# Reading a nanobody's interface with Cmr5

The target is the CRISPR type III-B/RAMP module-associated protein Cmr5 from Clostridium.

Target sequence: MDNKSRIIDLNRKRAITSYINLKRFLKDCNINDNNKKRMRSCCRKLPLLIKNNGLLNTLNFIKEKDNGKNEFSYLYSWIEDWLNRIEDDHGGDIIKKLVTLDNSGYYIYTKEAIQISIWYKRHAESMIAEAM

Starting nanobody, numbered sequentially along its chain: QVQLVESGGGLVQPGGSLRLSCAASGSIYGFQETGWYRQAPGEQRESVASMIGRTITQYADSVKGRFTISRDNAKNTVALQMNSLKPEDTAVYYCHALDIDDSGVVHYWGQGTQVTVSS

All structures and binding outcomes here are computed predictions rather than laboratory measurements.

## CDR1 and CDR2

Trial 1. Could E33I and I56L give the nanobody a tighter hold on Cmr5?

Prediction: No, a far looser hold. In the starting design, binder E33 in CDR1 forms a salt bridge with target R24, while I56 in CDR2 rests against target S73, Y74 and S77. The variant cannot be placed reliably, so its contacts offer no explanation. The starting design remains the reference, meaning the best design so far.

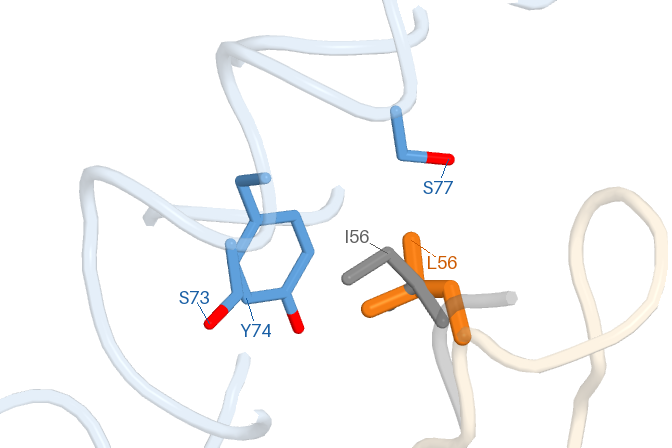
I56L, with the variant laid onto the earlier pose, shows the old side chain in gray, the new in orange and target S73, Y74 and S77 in blue. These views use one predicted model apiece and draw its polar contacts as dashes; some don't hold up in repeat predictions, and the text doesn't count them.

Trial 2. Do Y29K and I56L improve complementarity at the interface?

Prediction: No, binding worsens greatly. Binder Y29 lies against the target loop at H90 and G91 and hydrogen-bonds to the H90 backbone. The variant has no dependable pose. Although both trials so far include I56L, neither isolates it.

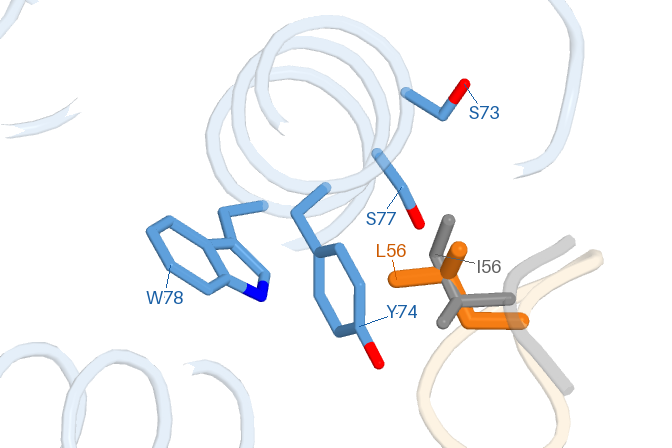
I56L is shown beside target S73, Y74, S77 and W78.

Trial 3. If G30A and R54W were adopted, would they be worth keeping?

Prediction: No, binding declines steeply. The backbone of binder G30 hydrogen-bonds to target R85, and binder R54 pairs with target E80 while also contacting D81 and G91. Tryptophan cannot form that salt bridge, which may matter, but the pose is uncertain and either mutation could be responsible.

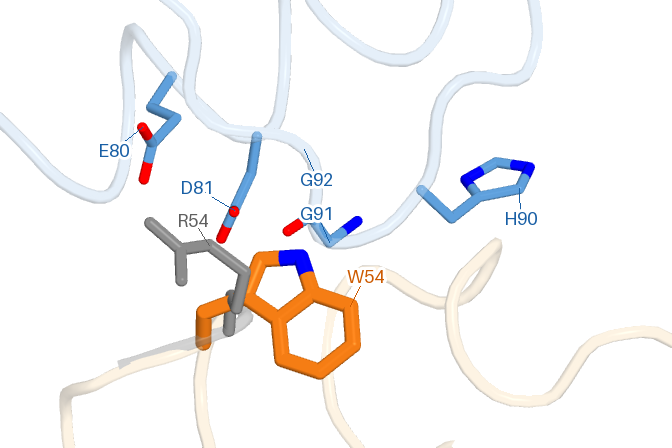
R54W is shown with target E80, D81 and the loop from H90 to G92.

Trial 4. True or false: with G30R, I52Q and S103V, the nanobody no longer binds as well as the reference.

Prediction: False; it binds better. Binder R30 keeps the backbone hydrogen bond to target R85, Q52 lies against target R24 as isoleucine does, and position 103 in CDR3 has no steady contact either way. Binder R54 loses its backbone bond to target D81. These contacts do not explain the gain. All three mutations enter the reference.

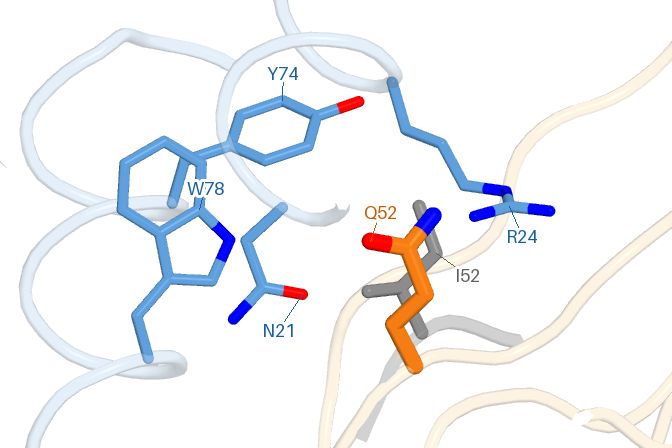
I52Q is shown among target N21, R24, Y74 and W78.

Trial 5. If the reference acquires F31I, which direction does binding move?

Prediction: Downward, most likely. Both side chains only graze target R85, leaving the decline unexplained by contacts. The aromatic ring may help shape CDR1. F31 stays.

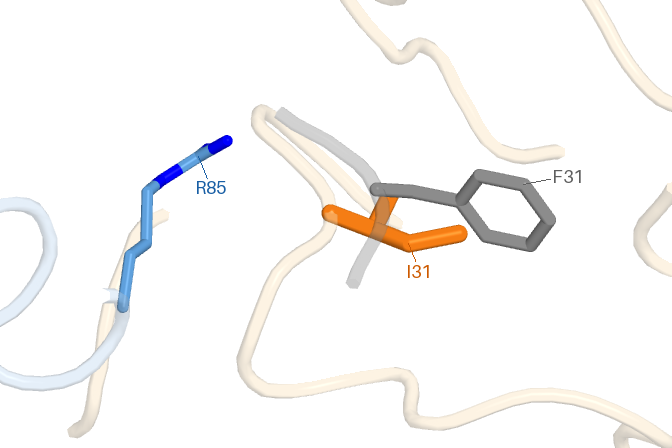
F31I is shown next to target R85.

## CDR3 and the neighboring loops

Trial 6. Is the variant with Y29L, Q32R and L98I a poorer binder than the reference?

Prediction: Yes, a much poorer one. Binder position 29 still touches target H90 but loses a hydrogen bond to D88. In CDR3, position 98 gives up packing against target I20 and only brushes R24. Binder position 32 trades a hydrogen bond to target N21 for a salt bridge with D81 and packing against W82 and R85. Repulsion from the positively charged R85 may offset that new bridge.

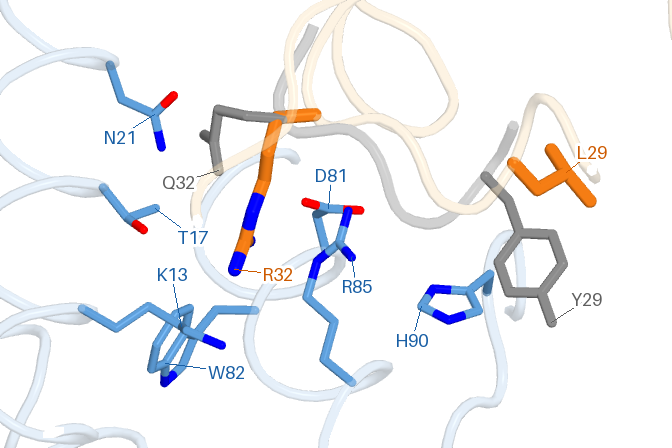
Q32R and Y29L are shown with target N21, D81, W82, R85 and H90.

Trial 7. Could Q52T, Y59L and I100W tighten the nanobody's hold?

Prediction: No, the hold is much looser. In the reference, binder Q52 meets target R24, Y59 skims target C29, and I100 nestles among target K13, I16, T17 and I20. Tryptophan may be too bulky for that helical patch, though the variant yields no trustworthy pose in which to check.

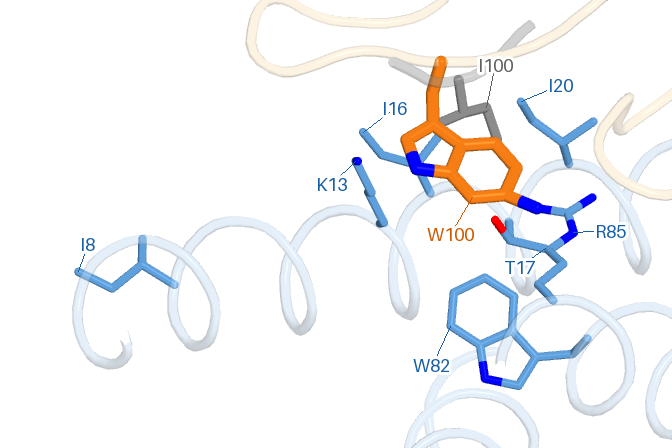
I100W is shown with target residues including K13, I16, T17 and I20.

Trial 8. Do I100T and G104V make the two surfaces fit better?

Prediction: No, binding worsens sharply. The smaller, more polar T100 packs only against target I16, and binder position 104 loses its faint touch on target I8. Binder Q32 and D101 gain hydrogen bonds, while R30 loses its bond to target R85. Reduced nonpolar packing is a plausible cause, as is restricting CDR3 by replacing a glycine.

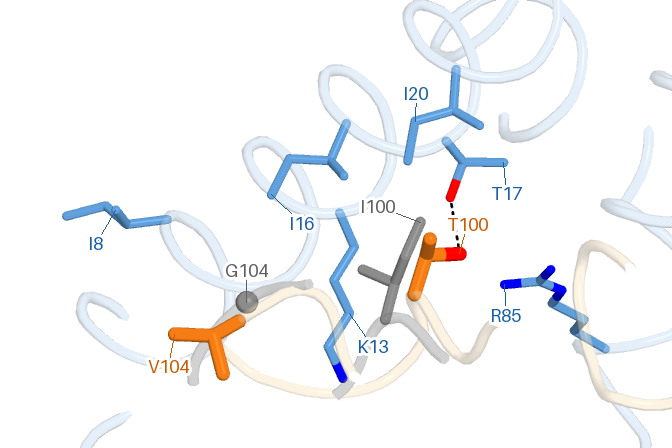
I100T and G104V are shown near target I8, K13, I16, T17 and I20.

Trial 9. Would D102N be worth keeping for binding purposes?

Prediction: Not especially; binding barely changes. Asparagine preserves the backbone hydrogen bond with target I8 and replaces the salt bridge to target K13 with a hydrogen bond. A neutral polar partner therefore seems sufficient for that lysine. The reference keeps D102.

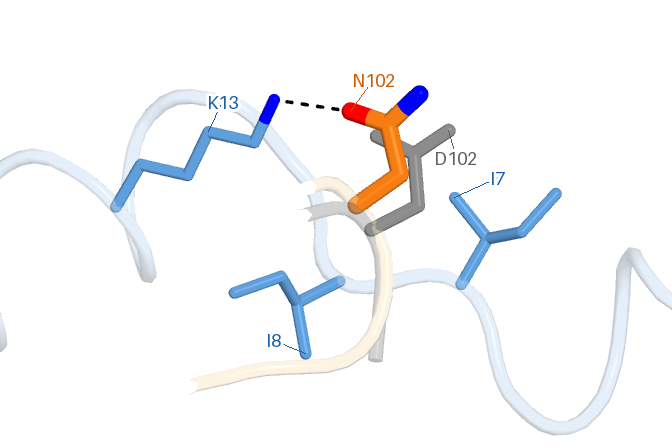
D102N is shown beside target I7, I8 and K13.

Trial 10. True or false: with I56N, Q58F and D102G, the nanobody binds less well than the reference.

Prediction: True, far less well. Binder position 56 exchanges its packing for a hydrogen bond to target S77. F58 leans on target R24 and Y74 but lacks glutamine's hydrogen bonds to them. G102 bonds through its backbone to target R12, abandoning I8 and K13, and framework K64 loses its hydrogen bond to target N30. No single loss can be assigned the blame.

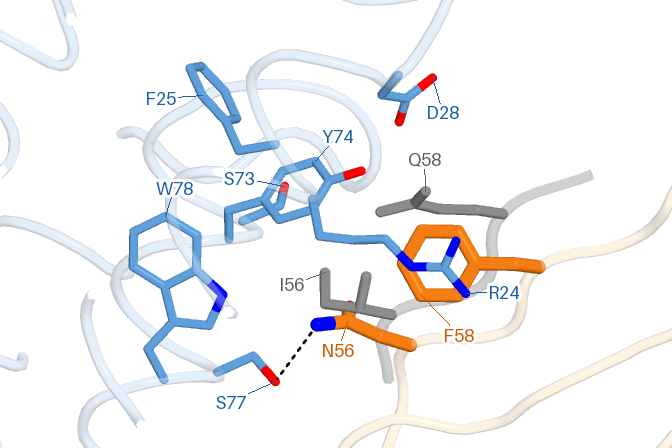
Q58F and I56N are shown with target R24, D28, S73, Y74 and S77.

## Around target I20, R24 and R85

Trial 11. Suppose the reference acquires E33G and G53N. Which way does binding go?

Prediction: Most likely far downward. Glycine removes the binder side chain that packs and pairs with target R24, while asparagine adds bulk where binder G53 lightly touches target S77 and D81. Either could hurt, but the variant's placement is too uncertain to say.

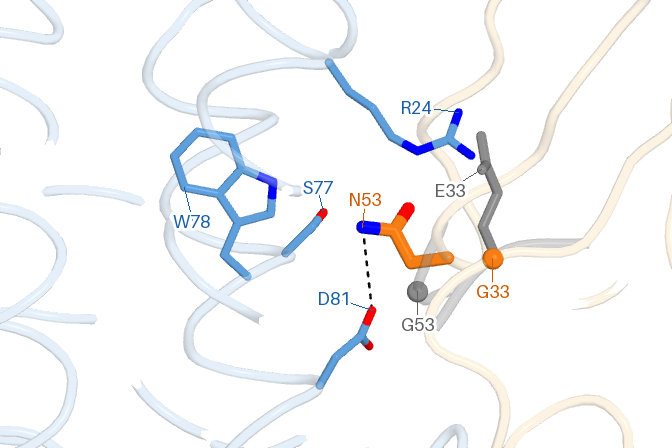
G53N and E33G are shown with target R24, S77, W78 and D81.

Trial 12. Does combining R30Q, L98F and V103S make a poorer binder?

Prediction: Yes, a far poorer one. In the reference, binder R30 bonds through its backbone to target R85, L98 rests on target I20, and V103 has no steady partner. No reliable pose emerges for the variant, so the cause stays open.

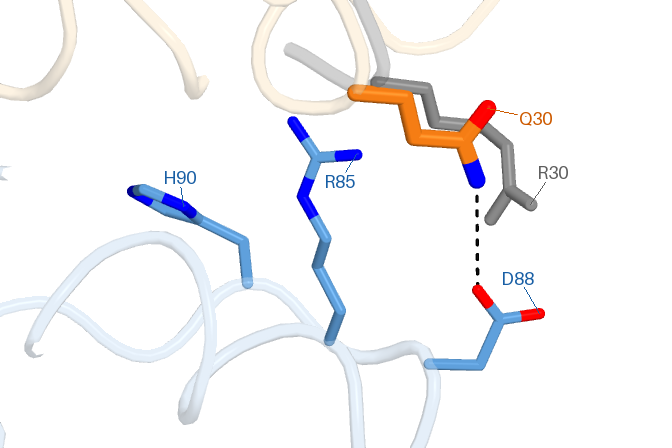
R30Q is shown near target R85, D88 and H90.

Trial 13. Could Y29S and Q32L give a firmer grip on the target?

Prediction: No, the grip stays similar. Binder S29 still touches target H90, without tyrosine's hydrogen bond to D88. L32 swaps a hydrogen bond to target N21 for packing against I20, which binder I100 now releases. The mutations may each be neutral or may cancel out. Neither is carried forward from this trial.

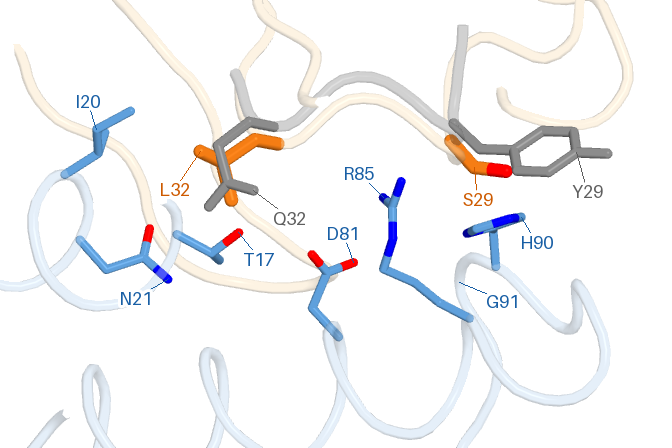
Y29S and Q32L are shown with target T17, I20, N21, H90 and G91.

Trial 14. Does E33I alone improve complementarity with the target?

Prediction: Yes, binding improves. Isoleucine gives up the salt bridge but still packs against target R24, suggesting that a nonpolar neighbor suits arginine's long side chain here. Binder Y29 gains contact with target G91, and Q32 shifts from target N21 to R85. E33I joins the reference, despite faring badly alongside I56L in the starting design.

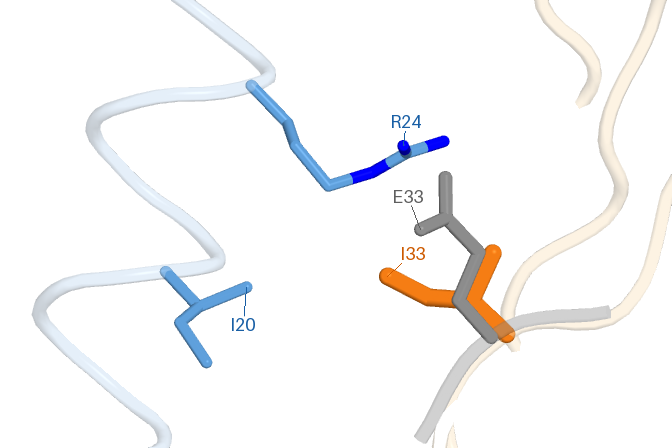
E33I is shown beside target I20 and R24.

Trial 15. If R30N and G104L were adopted, would they earn their place?

Prediction: No, binding falls a long way. Binder R30 makes a backbone bond to target R85, and G104 just reaches target I8. Without a credible pose, the new contacts are unknown. As in trial 8, replacing G104 might strain CDR3, but that mutation is not isolated.

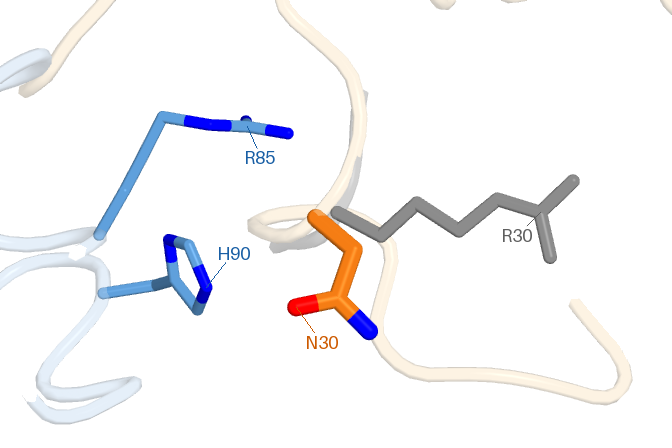
R30N is shown with target R85 and H90.

## The helical patches at target I16 and Y74

Trial 16. True or false: with I100L, the nanobody no longer binds as well as the reference.

Prediction: True, it binds less well. Isoleucine covers target I16, T17 and I20, whereas leucine reaches K13 and I16. The two side chains are equal in size and both nonpolar, so the position of the branch probably determines the fit. I100 stays.

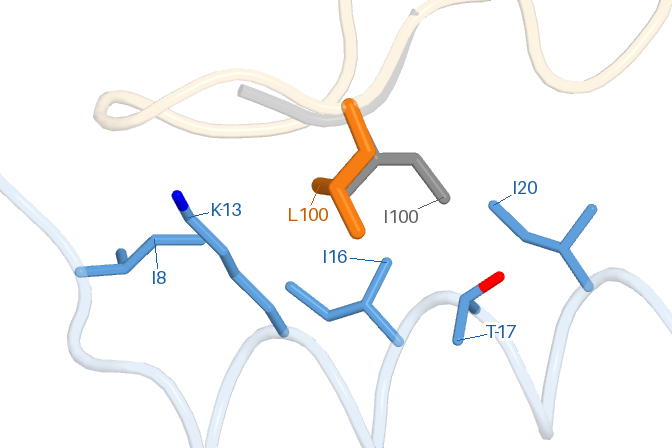
I100L is shown among target I8, K13, I16, T17 and I20.

Trial 17. If the reference takes on Q32L and I56L, where does binding move?

Prediction: Upward, most likely. Binder position 32 leaves target R85 for T17 and I20, plausibly extending the nonpolar patch beside binder I100, which gains contact with target K13. L56 keeps target Y74 and S77 but not S73, and binder Q58 loses its bond to the target R24 backbone. Both mutations enter the reference, with their separate contributions unknown.

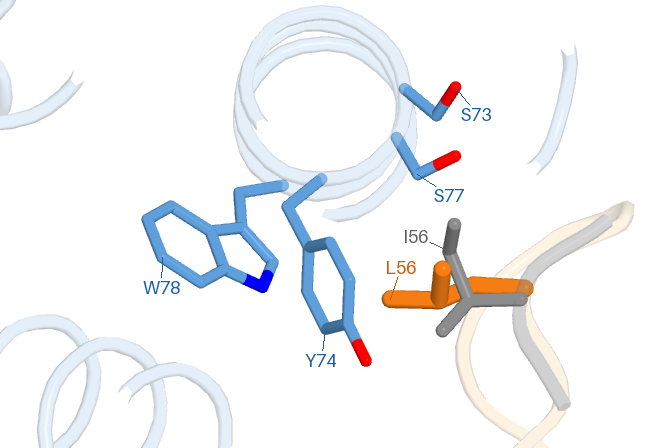
I56L is shown against target S73, Y74, S77 and W78.

Trial 18. Is the variant with R54S and I100G a poorer binder than the reference?

Prediction: Yes, by a wide margin. Binder R54 pairs with target E80 and lies against G91 and D93, despite the nearby positive charge of K63; serine makes no lasting contact. G100 only grazes target K13 and I16, and binder D102 loses its salt bridge. Shortening both side chains probably weakens two separate anchors, and the reference is unchanged.

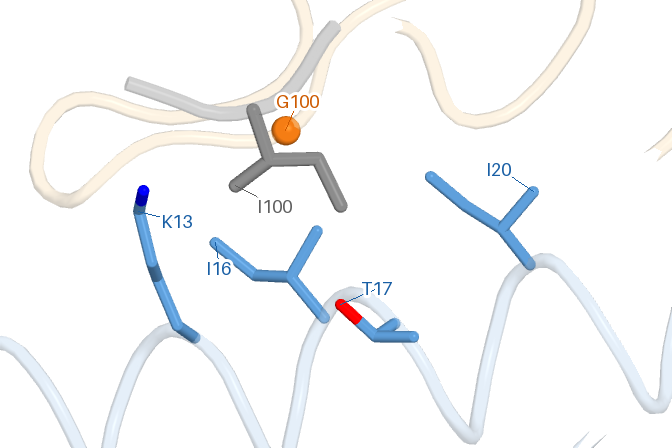
I100G is shown with target K13, I16, T17 and I20.

## The whole interface

The best design comes from trial 17 and carries G30R, Q32L, E33I, I52Q, I56L and S103V. Its interface is modelled with confidence, and it is predicted to bind far better than the start.

Final sequence: QVQLVESGGGLVQPGGSLRLSCAASGSIYRFLITGWYRQAPGEQRESVASMQGRTLTQYADSVKGRFTISRDNAKNTVALQMNSLKPEDTAVYYCHALDIDDVGVVHYWGQGTQVTVSS

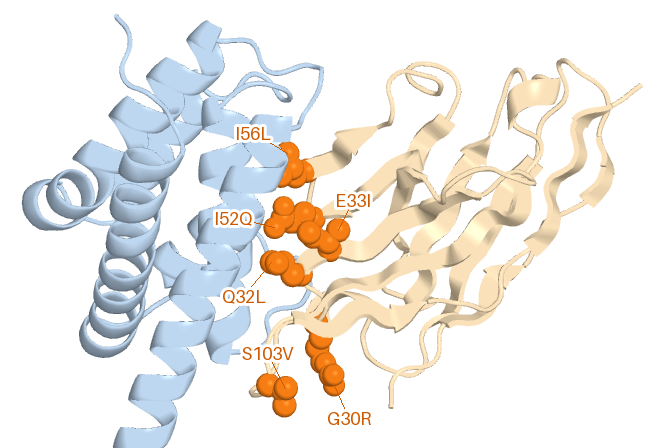
The final complex shows the target in pale blue, the binder in pale orange and the side chains that differ from the start as orange spheres.

The predictions favor medium-sized nonpolar side chains against the target helix running from K13 to R24. Isoleucine at binder positions 33 and 100 has the support of single mutations. Leucine at 32 is favored jointly with leucine at 56, which covers target Y74 and S77. Context matters, since the best design contains the very pair that fares so poorly in trial 1.

Around this packing, the models favor polar partners: binder Q52 for target N21, R54 for target E80, Q58 for target Y74, and aspartate or asparagine at 102 for target K13. Binder R30 and F31 hold target R85 through their backbones, while framework D61 and K64 meet target C29 and N30.

The predictions argue against reshaping binder I100 or replacing F31 with isoleucine. More tentatively, because the evidence comes from combined mutations, they disfavor removing R54, placing arginine at 32 beside target R85, and enlarging binder G53 or G104.